# Reading a nanobody interface, one edit at a time

The target is a YCII-related domain-containing protein from Actinomycetota, or possibly one domain of it: MSSVIEYTMHVKPGQYEIVMEAYVDFADRFGESNPTEDLILVTGDPTAGVIRGIGVFTSGDEALDVVSAGMFVDFRDSVADLLAELPVRVDLDLVHVFVK

The starting binder is a nanobody of 125 residues: EVQLQASGGGFVQPGGSLRLSCAASGYTISGRAMGWFRQAPGKEREFVSAIGGRLRGLTYYADSVKGRFTISRDNSKNTVYLQMNSLRAEDTATYYCAPLKFTAPSFKASAVDYWGQGTQVTVSS

In silico complex, binder last:
Amino acid sequence: MSSVIEYTMHVKPGQYEIVMEAYVDFADRFGESNPTEDLILVTGDPTAGVIRGIGVFTSGDEALDVVSAGMFVDFRDSVADLLAELPVRVDLDLVHVFVK
Amino acid sequence: EVQLQASGGGFVQPGGSLRLSCAASGYTISGRAMGWFRQAPGKEREFVSAIGGRLRGLTYYADSVKGRFTISRDNSKNTVYLQMNSLRAEDTATYYCAPLKFTAPSFKASAVDYWGQGTQVTVSS
């Protein structure tokens, strides 16, 4: 069953563009190195200082977390001082997708 | 089969200028973060400059080169450039270009995907 991971970052004032650009570049590399990630959406609210990634995976296999952990850790550490609080990860079921 | 060839190095007097080029083959630089690094004899490889791959393509510079060096890219030529002005003796090093997983103000060496061949820059009177 496909699963969804939501990853939410709250950035410090003035840091939105820096973190967003780093995250978009990271998201492309992460998707390229994880063949089970079918889709990534990156959203942002610059007024609220919120950046969110929504990744759709073929399955919620814990092995995927291990393979991507190094690259993810590198990204997380590189932007950590730019965040107002710890990032939040939420694991969800994929219930429905419509693509035109 | 990725190859990154840095070129444009040479001998130059202090205060002079050089423009380095990094042509990529087997790797498309459009949409990808790229960086320049350098290594002087007996020293560790150090960050020089980076340019983001998406959105505005924010640029980053080490404090030692800020205001003197300018990174740029030409995606149609699959090439990244480093314009080096006001060169100093301490800029003498082998310069390398590299693709990056991402760009951020606090760089980690592990952000580099591969290293290419370097080009020698020697600043001497």

Residues are numbered sequentially along each chain, with no antibody numbering scheme. All structures and binding outcomes here are computed, and none is measured.

The site lies on helices of the target. One stretch mixes acidic residues (E17, E21, D25, D28, E32) with hydrophobic ones (I18, M20, A22, V24, F26) and the basic R29. Another contributes M71, D74, F75, S78 and L82. The binder's CDR2 lies along the first stretch, CDR3 reaches both, and R32 of CDR1 forms a salt bridge with target E32.

Each round tests an edit on the incumbent, the best design so far, and compares their predicted binding.

## 1. Position 56 in CDR2

What does R to Y at position 56 do? The design ranks higher and becomes the incumbent.

The binder's R56 forms a salt bridge with target E17 and a backbone hydrogen bond to target E21. Y56 gives up the salt bridge, keeps the hydrogen bond and packs against both glutamates. A glutamate has a short hydrocarbon stem beneath its charge, and resting a ring there may be worth more than an exposed ion pair.

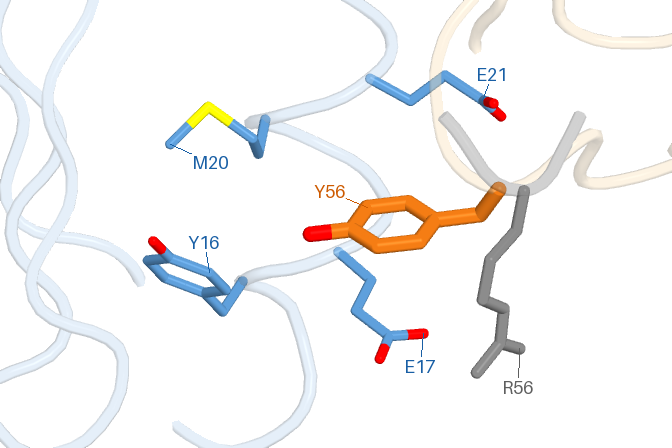
R to Y at position 56 beside target Y16, E17, M20 and E21, with the old side chain gray, the new one orange and the target's residues blue. Dashes in these pictures mark polar contacts in a single prediction; some don't hold up in repeat predictions, and the text doesn't count them.

## 2. Position 100 in CDR3

How does L to P at position 100 fare? It ranks lower, and the incumbent stays.

The binder's L100 only grazes target R29. P100 makes a backbone hydrogen bond to that arginine, but nearby F102 loses a contact with target D25. Proline restricts the backbone, so it may reshape the loop at a cost the new bond does not repay.

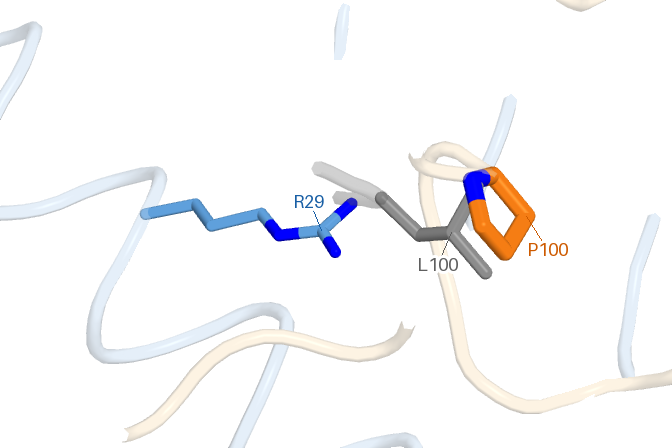
L to P at position 100, with target R29.

## 3. Position 56 in CDR2

What follows from Y to K at position 56? The design ranks far lower.

Where tyrosine rests on target E17 and E21, lysine merely brushes E21. The binder's G57 loses its backbone hydrogen bond to E21, K101 leaves target M71, and F102 lets go of target F26 while picking up E21. Lysine carries the opposite charge to this patch, yet forms no salt bridge and seems unable to replace the ring's packing.

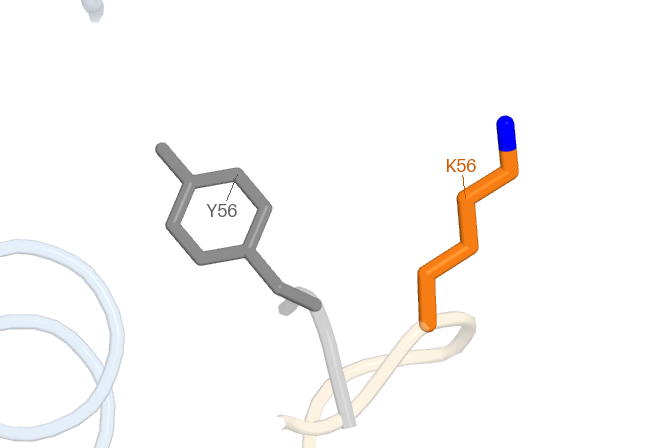
Y to K at position 56, with the old binder laid onto the new pose and no target residue near enough to draw.

## 4. Position 100 in CDR3

Where does L to Y at position 100 leave the design? It ranks far below the incumbent.

Leucine has only a faint contact with target R29, and with tyrosine the complex cannot be placed reliably. There are thus no new contacts to interpret. One possibility is that leucine supports the shape of CDR3 in a way the larger ring cannot.

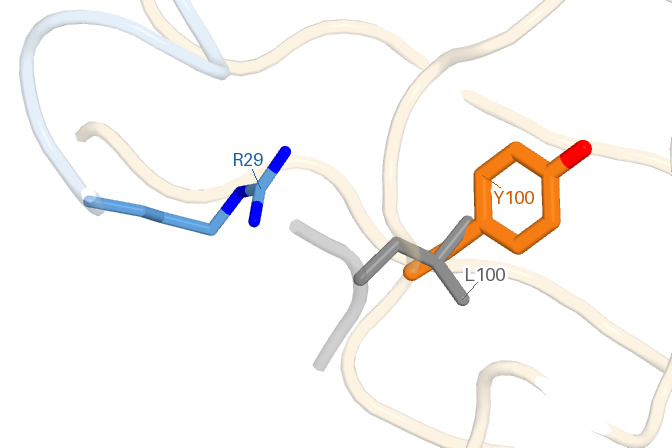
L to Y at position 100, with target R29.

## 5. Position 100 in CDR3

And L to F at position 100? This ranks far lower as well.

F100 forms a backbone hydrogen bond to target R29, which leucine only skims. The binder's Y60 reaches target I18, and F102 gains packing on target E21 and a backbone hydrogen bond to D25. The binder's R32 also moves clear of the like-charged target R29. Against this, L58 loses its backbone hydrogen bond to target E21, and K101 loses target M71.

The contacts alone do not explain so large a drop. Since all three replacements rank lower, leucine's role may be structural.

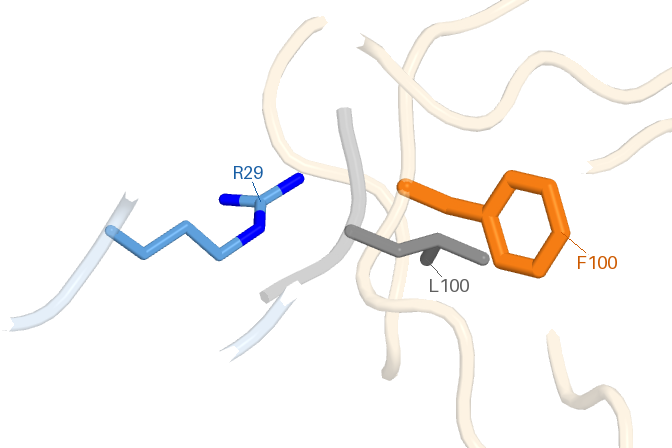
L to F at position 100, with target R29.

## 6. Position 56 in CDR2

What comes of Y to W at position 56? The variant ranks far lower.

Tyrosine's packing on target E17 and E21 gives way to a complex with no dependable arrangement. Being aromatic is evidently not enough. Tryptophan is bulkier and lacks the hydroxyl, and either difference could matter.

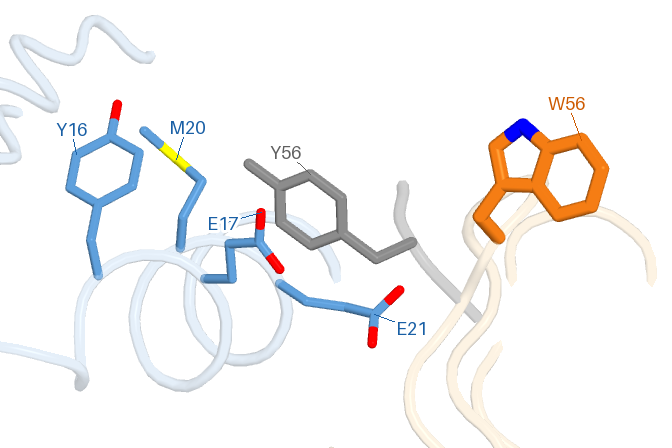
Y to W at position 56, with the variant laid onto the earlier design's pose beside target Y16, E17, M20 and E21.

## 7. Position 31 in CDR1

How does G to H at position 31 compare? It ranks higher and takes over as the incumbent, carrying Y56 with it.

Glycine lightly touches target D25 and D28, and histidine lightly touches only D25. Elsewhere, the binder's S110 gains a hydrogen bond to target D74, while F102 loses its contact with D25. Histidine's own contacts do not account for the gain. Replacing a flexible glycine may steady CDR1 and so influence the neighbouring loops.

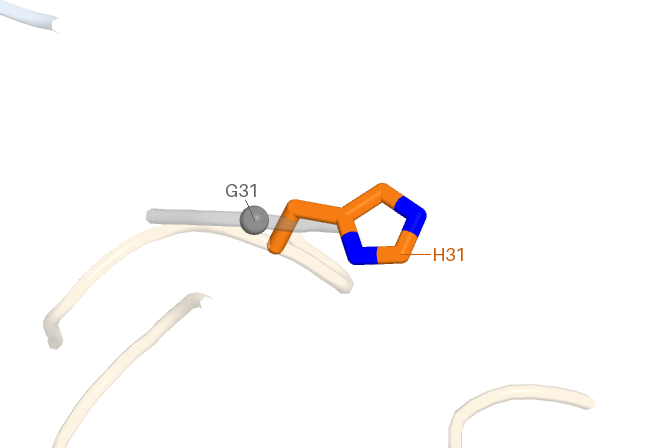
G to H at position 31, with no target residue near enough to draw.

## 8. Position 54 in CDR2

What is the effect of R to G at position 54? The design ranks far lower.

The binder's R54 packs on target V24, bonds through its backbone to D25 and forms a salt bridge with D28. Glycine is left with a passing touch on target E21, and the binder shifts. G53 loses its bond to target D25, and K101 loses both its backbone pairing with target F26 and its packing on R29. Arginine appears to anchor the loop, with a stem suited to valine and a tip suited to aspartate.

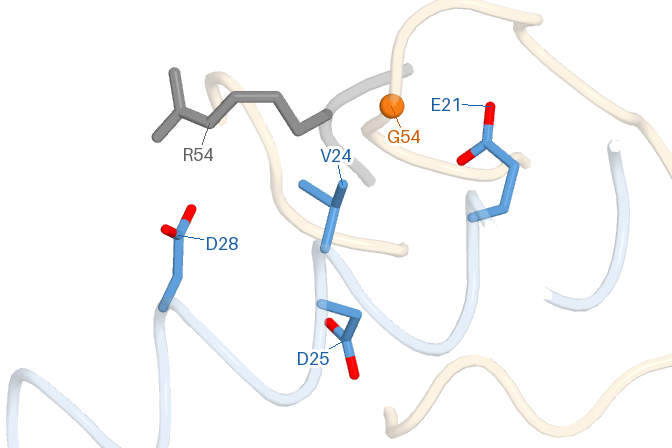
R to G at position 54, with target E21, V24, D25 and D28.

## 9. Position 58 in CDR2

What happens with L to D at position 58? It falls far lower in the ranking.

Leucine lies against target E17, I18 and E21 and makes a backbone hydrogen bond to E21. With aspartate, no trustworthy model of the complex emerges. The edit probably both removes hydrophobic cover from I18 and sets a negative charge between two glutamates.

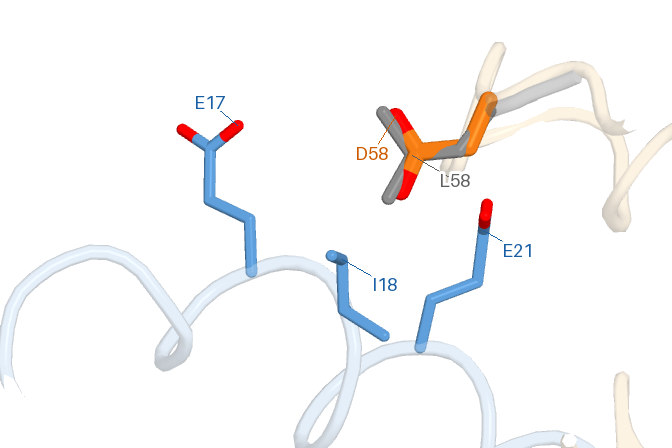
L to D at position 58, with the variant laid onto the earlier design's pose beside target E17, I18 and E21.

## 10. Position 102 in CDR3

How does the design take F to I at position 102? It ranks lower.

Phenylalanine bridges both stretches of the site, touching target A22, F26, D74, F75 and S78. Isoleucine keeps only the D74, F75 and S78 side. The binder's T103 gains a hydrogen bond to target D25, but K101 loses its hold on target F26 and R29, and S110 loses target D74. Isoleucine is hydrophobic too, but it seems too short to span this space.

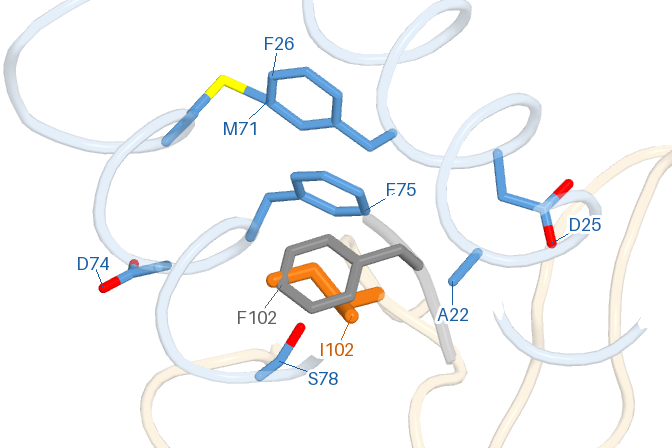
F to I at position 102, with target A22, D25, F26, M71, D74, F75 and S78.

## 11. Position 53 in CDR2

What does G to Y at position 53 bring? The result ranks far lower.

Glycine makes a backbone hydrogen bond to target D25. Tyrosine instead packs on D25 and hydrogen bonds to target D28, while the binder's R32 and Y56 gain packing on target R29 and M20, respectively. However, R32 loses its salt bridge with target E32, and the backbone bonds from R54 to target D25 and from K101 to target F26 disappear. The ring probably keeps the binder's backbone from approaching the helix closely.

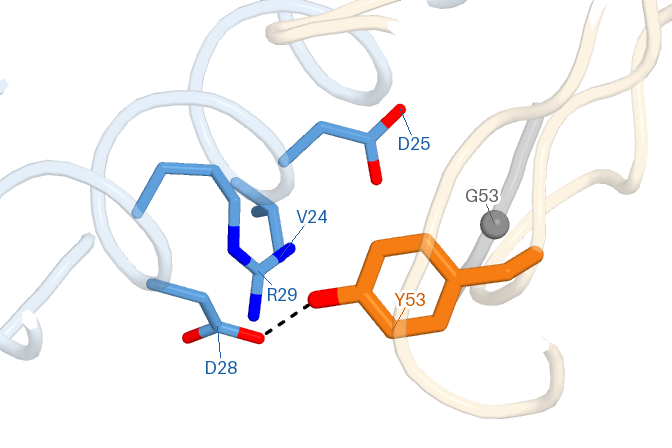
G to Y at position 53, with target V24, D25, D28 and R29.

## 12. Position 110 in CDR3

Where does S to N at position 110 land? It ranks about level with the incumbent, which keeps its serine.

Serine hydrogen bonds to target D74, whereas asparagine hardly reaches it. The bond therefore seems dispensable, which cautions against crediting it with the gain in round 7.

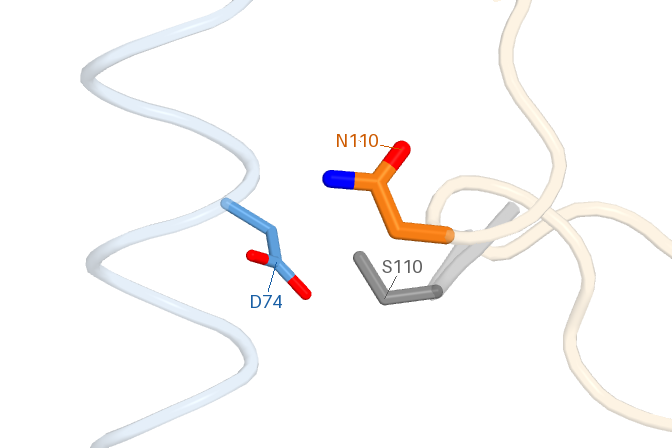
S to N at position 110, with target D74.

## 13. Position 56 in CDR2

What about Y to R at position 56, now that H31 is present? The design ranks lower.

Arginine recovers the salt bridge with target E17 but lacks tyrosine's packing on E17 and E21 and its backbone bond to E21. This agrees with round 1. Taken with lysine and tryptophan, it suggests that the position depends on a particular fit more than on charge or bulk.

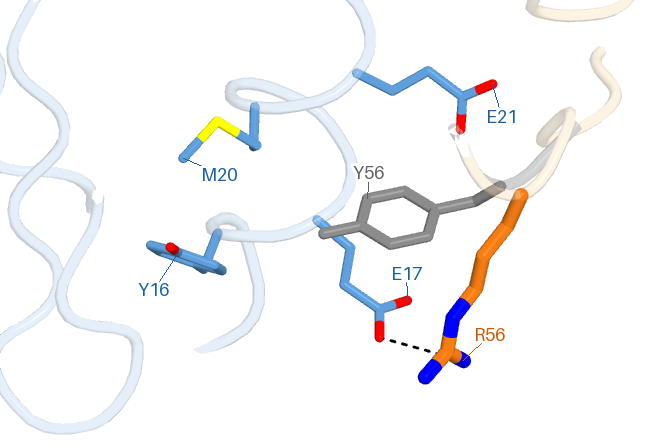
Y to R at position 56, with target Y16, E17, M20 and E21.

## 14. Position 103 in CDR3

How does T to Y at position 103 turn out? It ranks far lower.

Threonine sits lightly against target E21, A22 and D25. Tyrosine packs on target I18, E21 and A22 and makes a backbone hydrogen bond to D25. The binder's R32 and K101 gain contacts with target R29, and Y56 reaches target M20. Yet G53 and R54 both lose their backbone bonds to target D25, and K101 loses its pairing with target F26. The ring seems to win its contacts by displacing its neighbours.

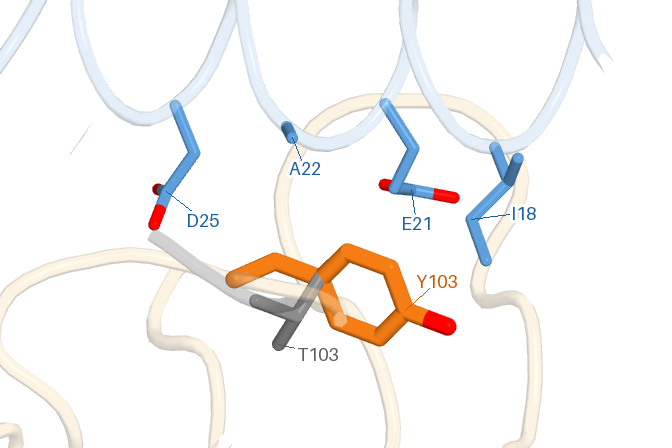
T to Y at position 103, with target I18, E21, A22 and D25.

## 15. Position 103 in CDR3

And T to F at position 103? It too ranks far below the incumbent.

In place of threonine's light touches, phenylalanine packs on target E21 and bonds through its backbone to D25. The binder's L55 and L100 gain backbone bonds to target E21 and R29, respectively, and Y56 reaches target M20. Again G53 and R54 lose their bonds to target D25, and R32 loses target E32. Both rings disturb the same CDR2 bonds, which points to bulk rather than tyrosine's hydroxyl.

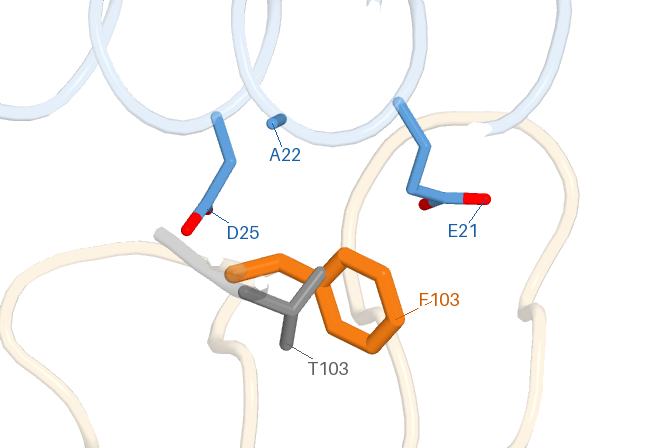
T to F at position 103, with target E21, A22 and D25.

## 16. Position 52 in CDR2

What does G to P at position 52 yield? The variant ranks far lower.

Glycine just skims target E21 and D25, and proline holds no consistent contact. The binder shifts, G53 loses its bond to target D25, and R32 moves away from target R29 and loses its salt bridge with E32. Proline may forbid the backbone shape that presents CDR2 to the helix.

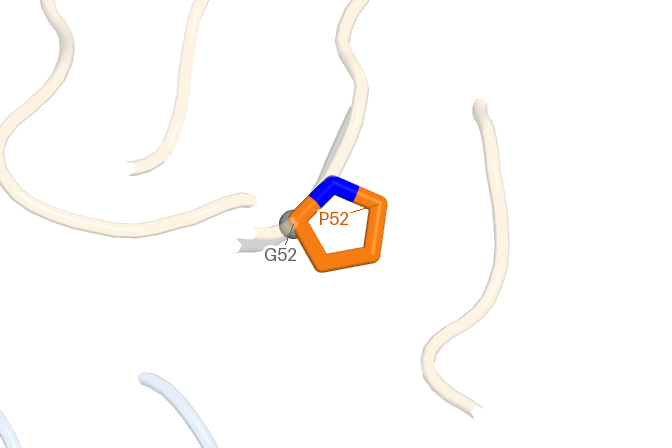
G to P at position 52, with the old binder laid onto the new pose and no target residue near enough to draw.

## The resulting design

The best design carries R to Y at position 56 and G to H at position 31. It ranks higher than the start, and its interface is predicted with confidence.

Its sequence is: EVQLQASGGGFVQPGGSLRLSCAASGYTISHRAMGWFRQAPGKEREFVSAIGGRLYGLTYYADSVKGRFTISRDNSKNTVYLQMNSLRAEDTATYYCAPLKFTAPSFKASAVDYWGQGTQVTVSS

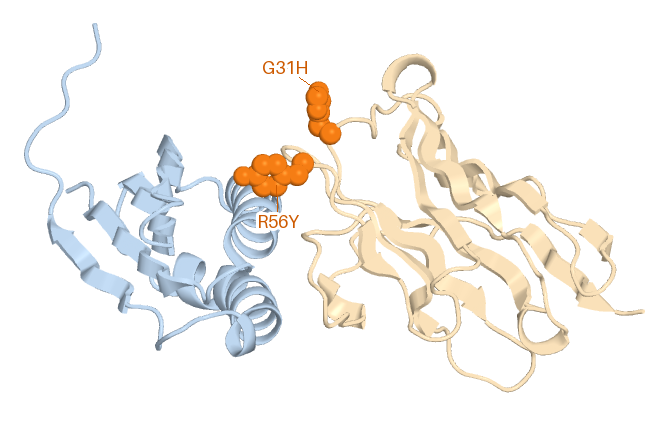
The whole final complex, with the target pale blue, the binder pale orange and the side chains that differ from the start as orange spheres.

## What this target wants

The predictions favor a CDR2 that lies close to the acidic helix, with backbone hydrogen bonds to target E21 and D25. That means glycines at binder positions 52 and 53, arginine at 54 to span target V24 and D28, tyrosine at 56 over target E17 and E21, and leucine at 58 against target I18. In CDR3 they favor phenylalanine at 102 to bridge the site, flanked by leucine at 100 and a small residue such as threonine at 103. Histidine is preferred to glycine at 31, for unclear reasons, while 110 accepts serine or asparagine.

Other modelled contacts are never tested by an edit of their own. The binder's L55 covers target M20, E21 and V24, P105 covers target I18 and L82, and K101 meets target F26, R29 and M71. Its R32 and D113 form salt bridges with target E32 and R29, respectively.

The predictions disfavor proline at 52 or 100, aromatic rings at 53, 100 or 103, shorter side chains at 54 or 102, and a negative charge at 58. At 56, neither a positive charge nor a larger ring matches tyrosine. Across these rounds, new contacts do not pay when they come with the loss of the backbone bonds to target D25.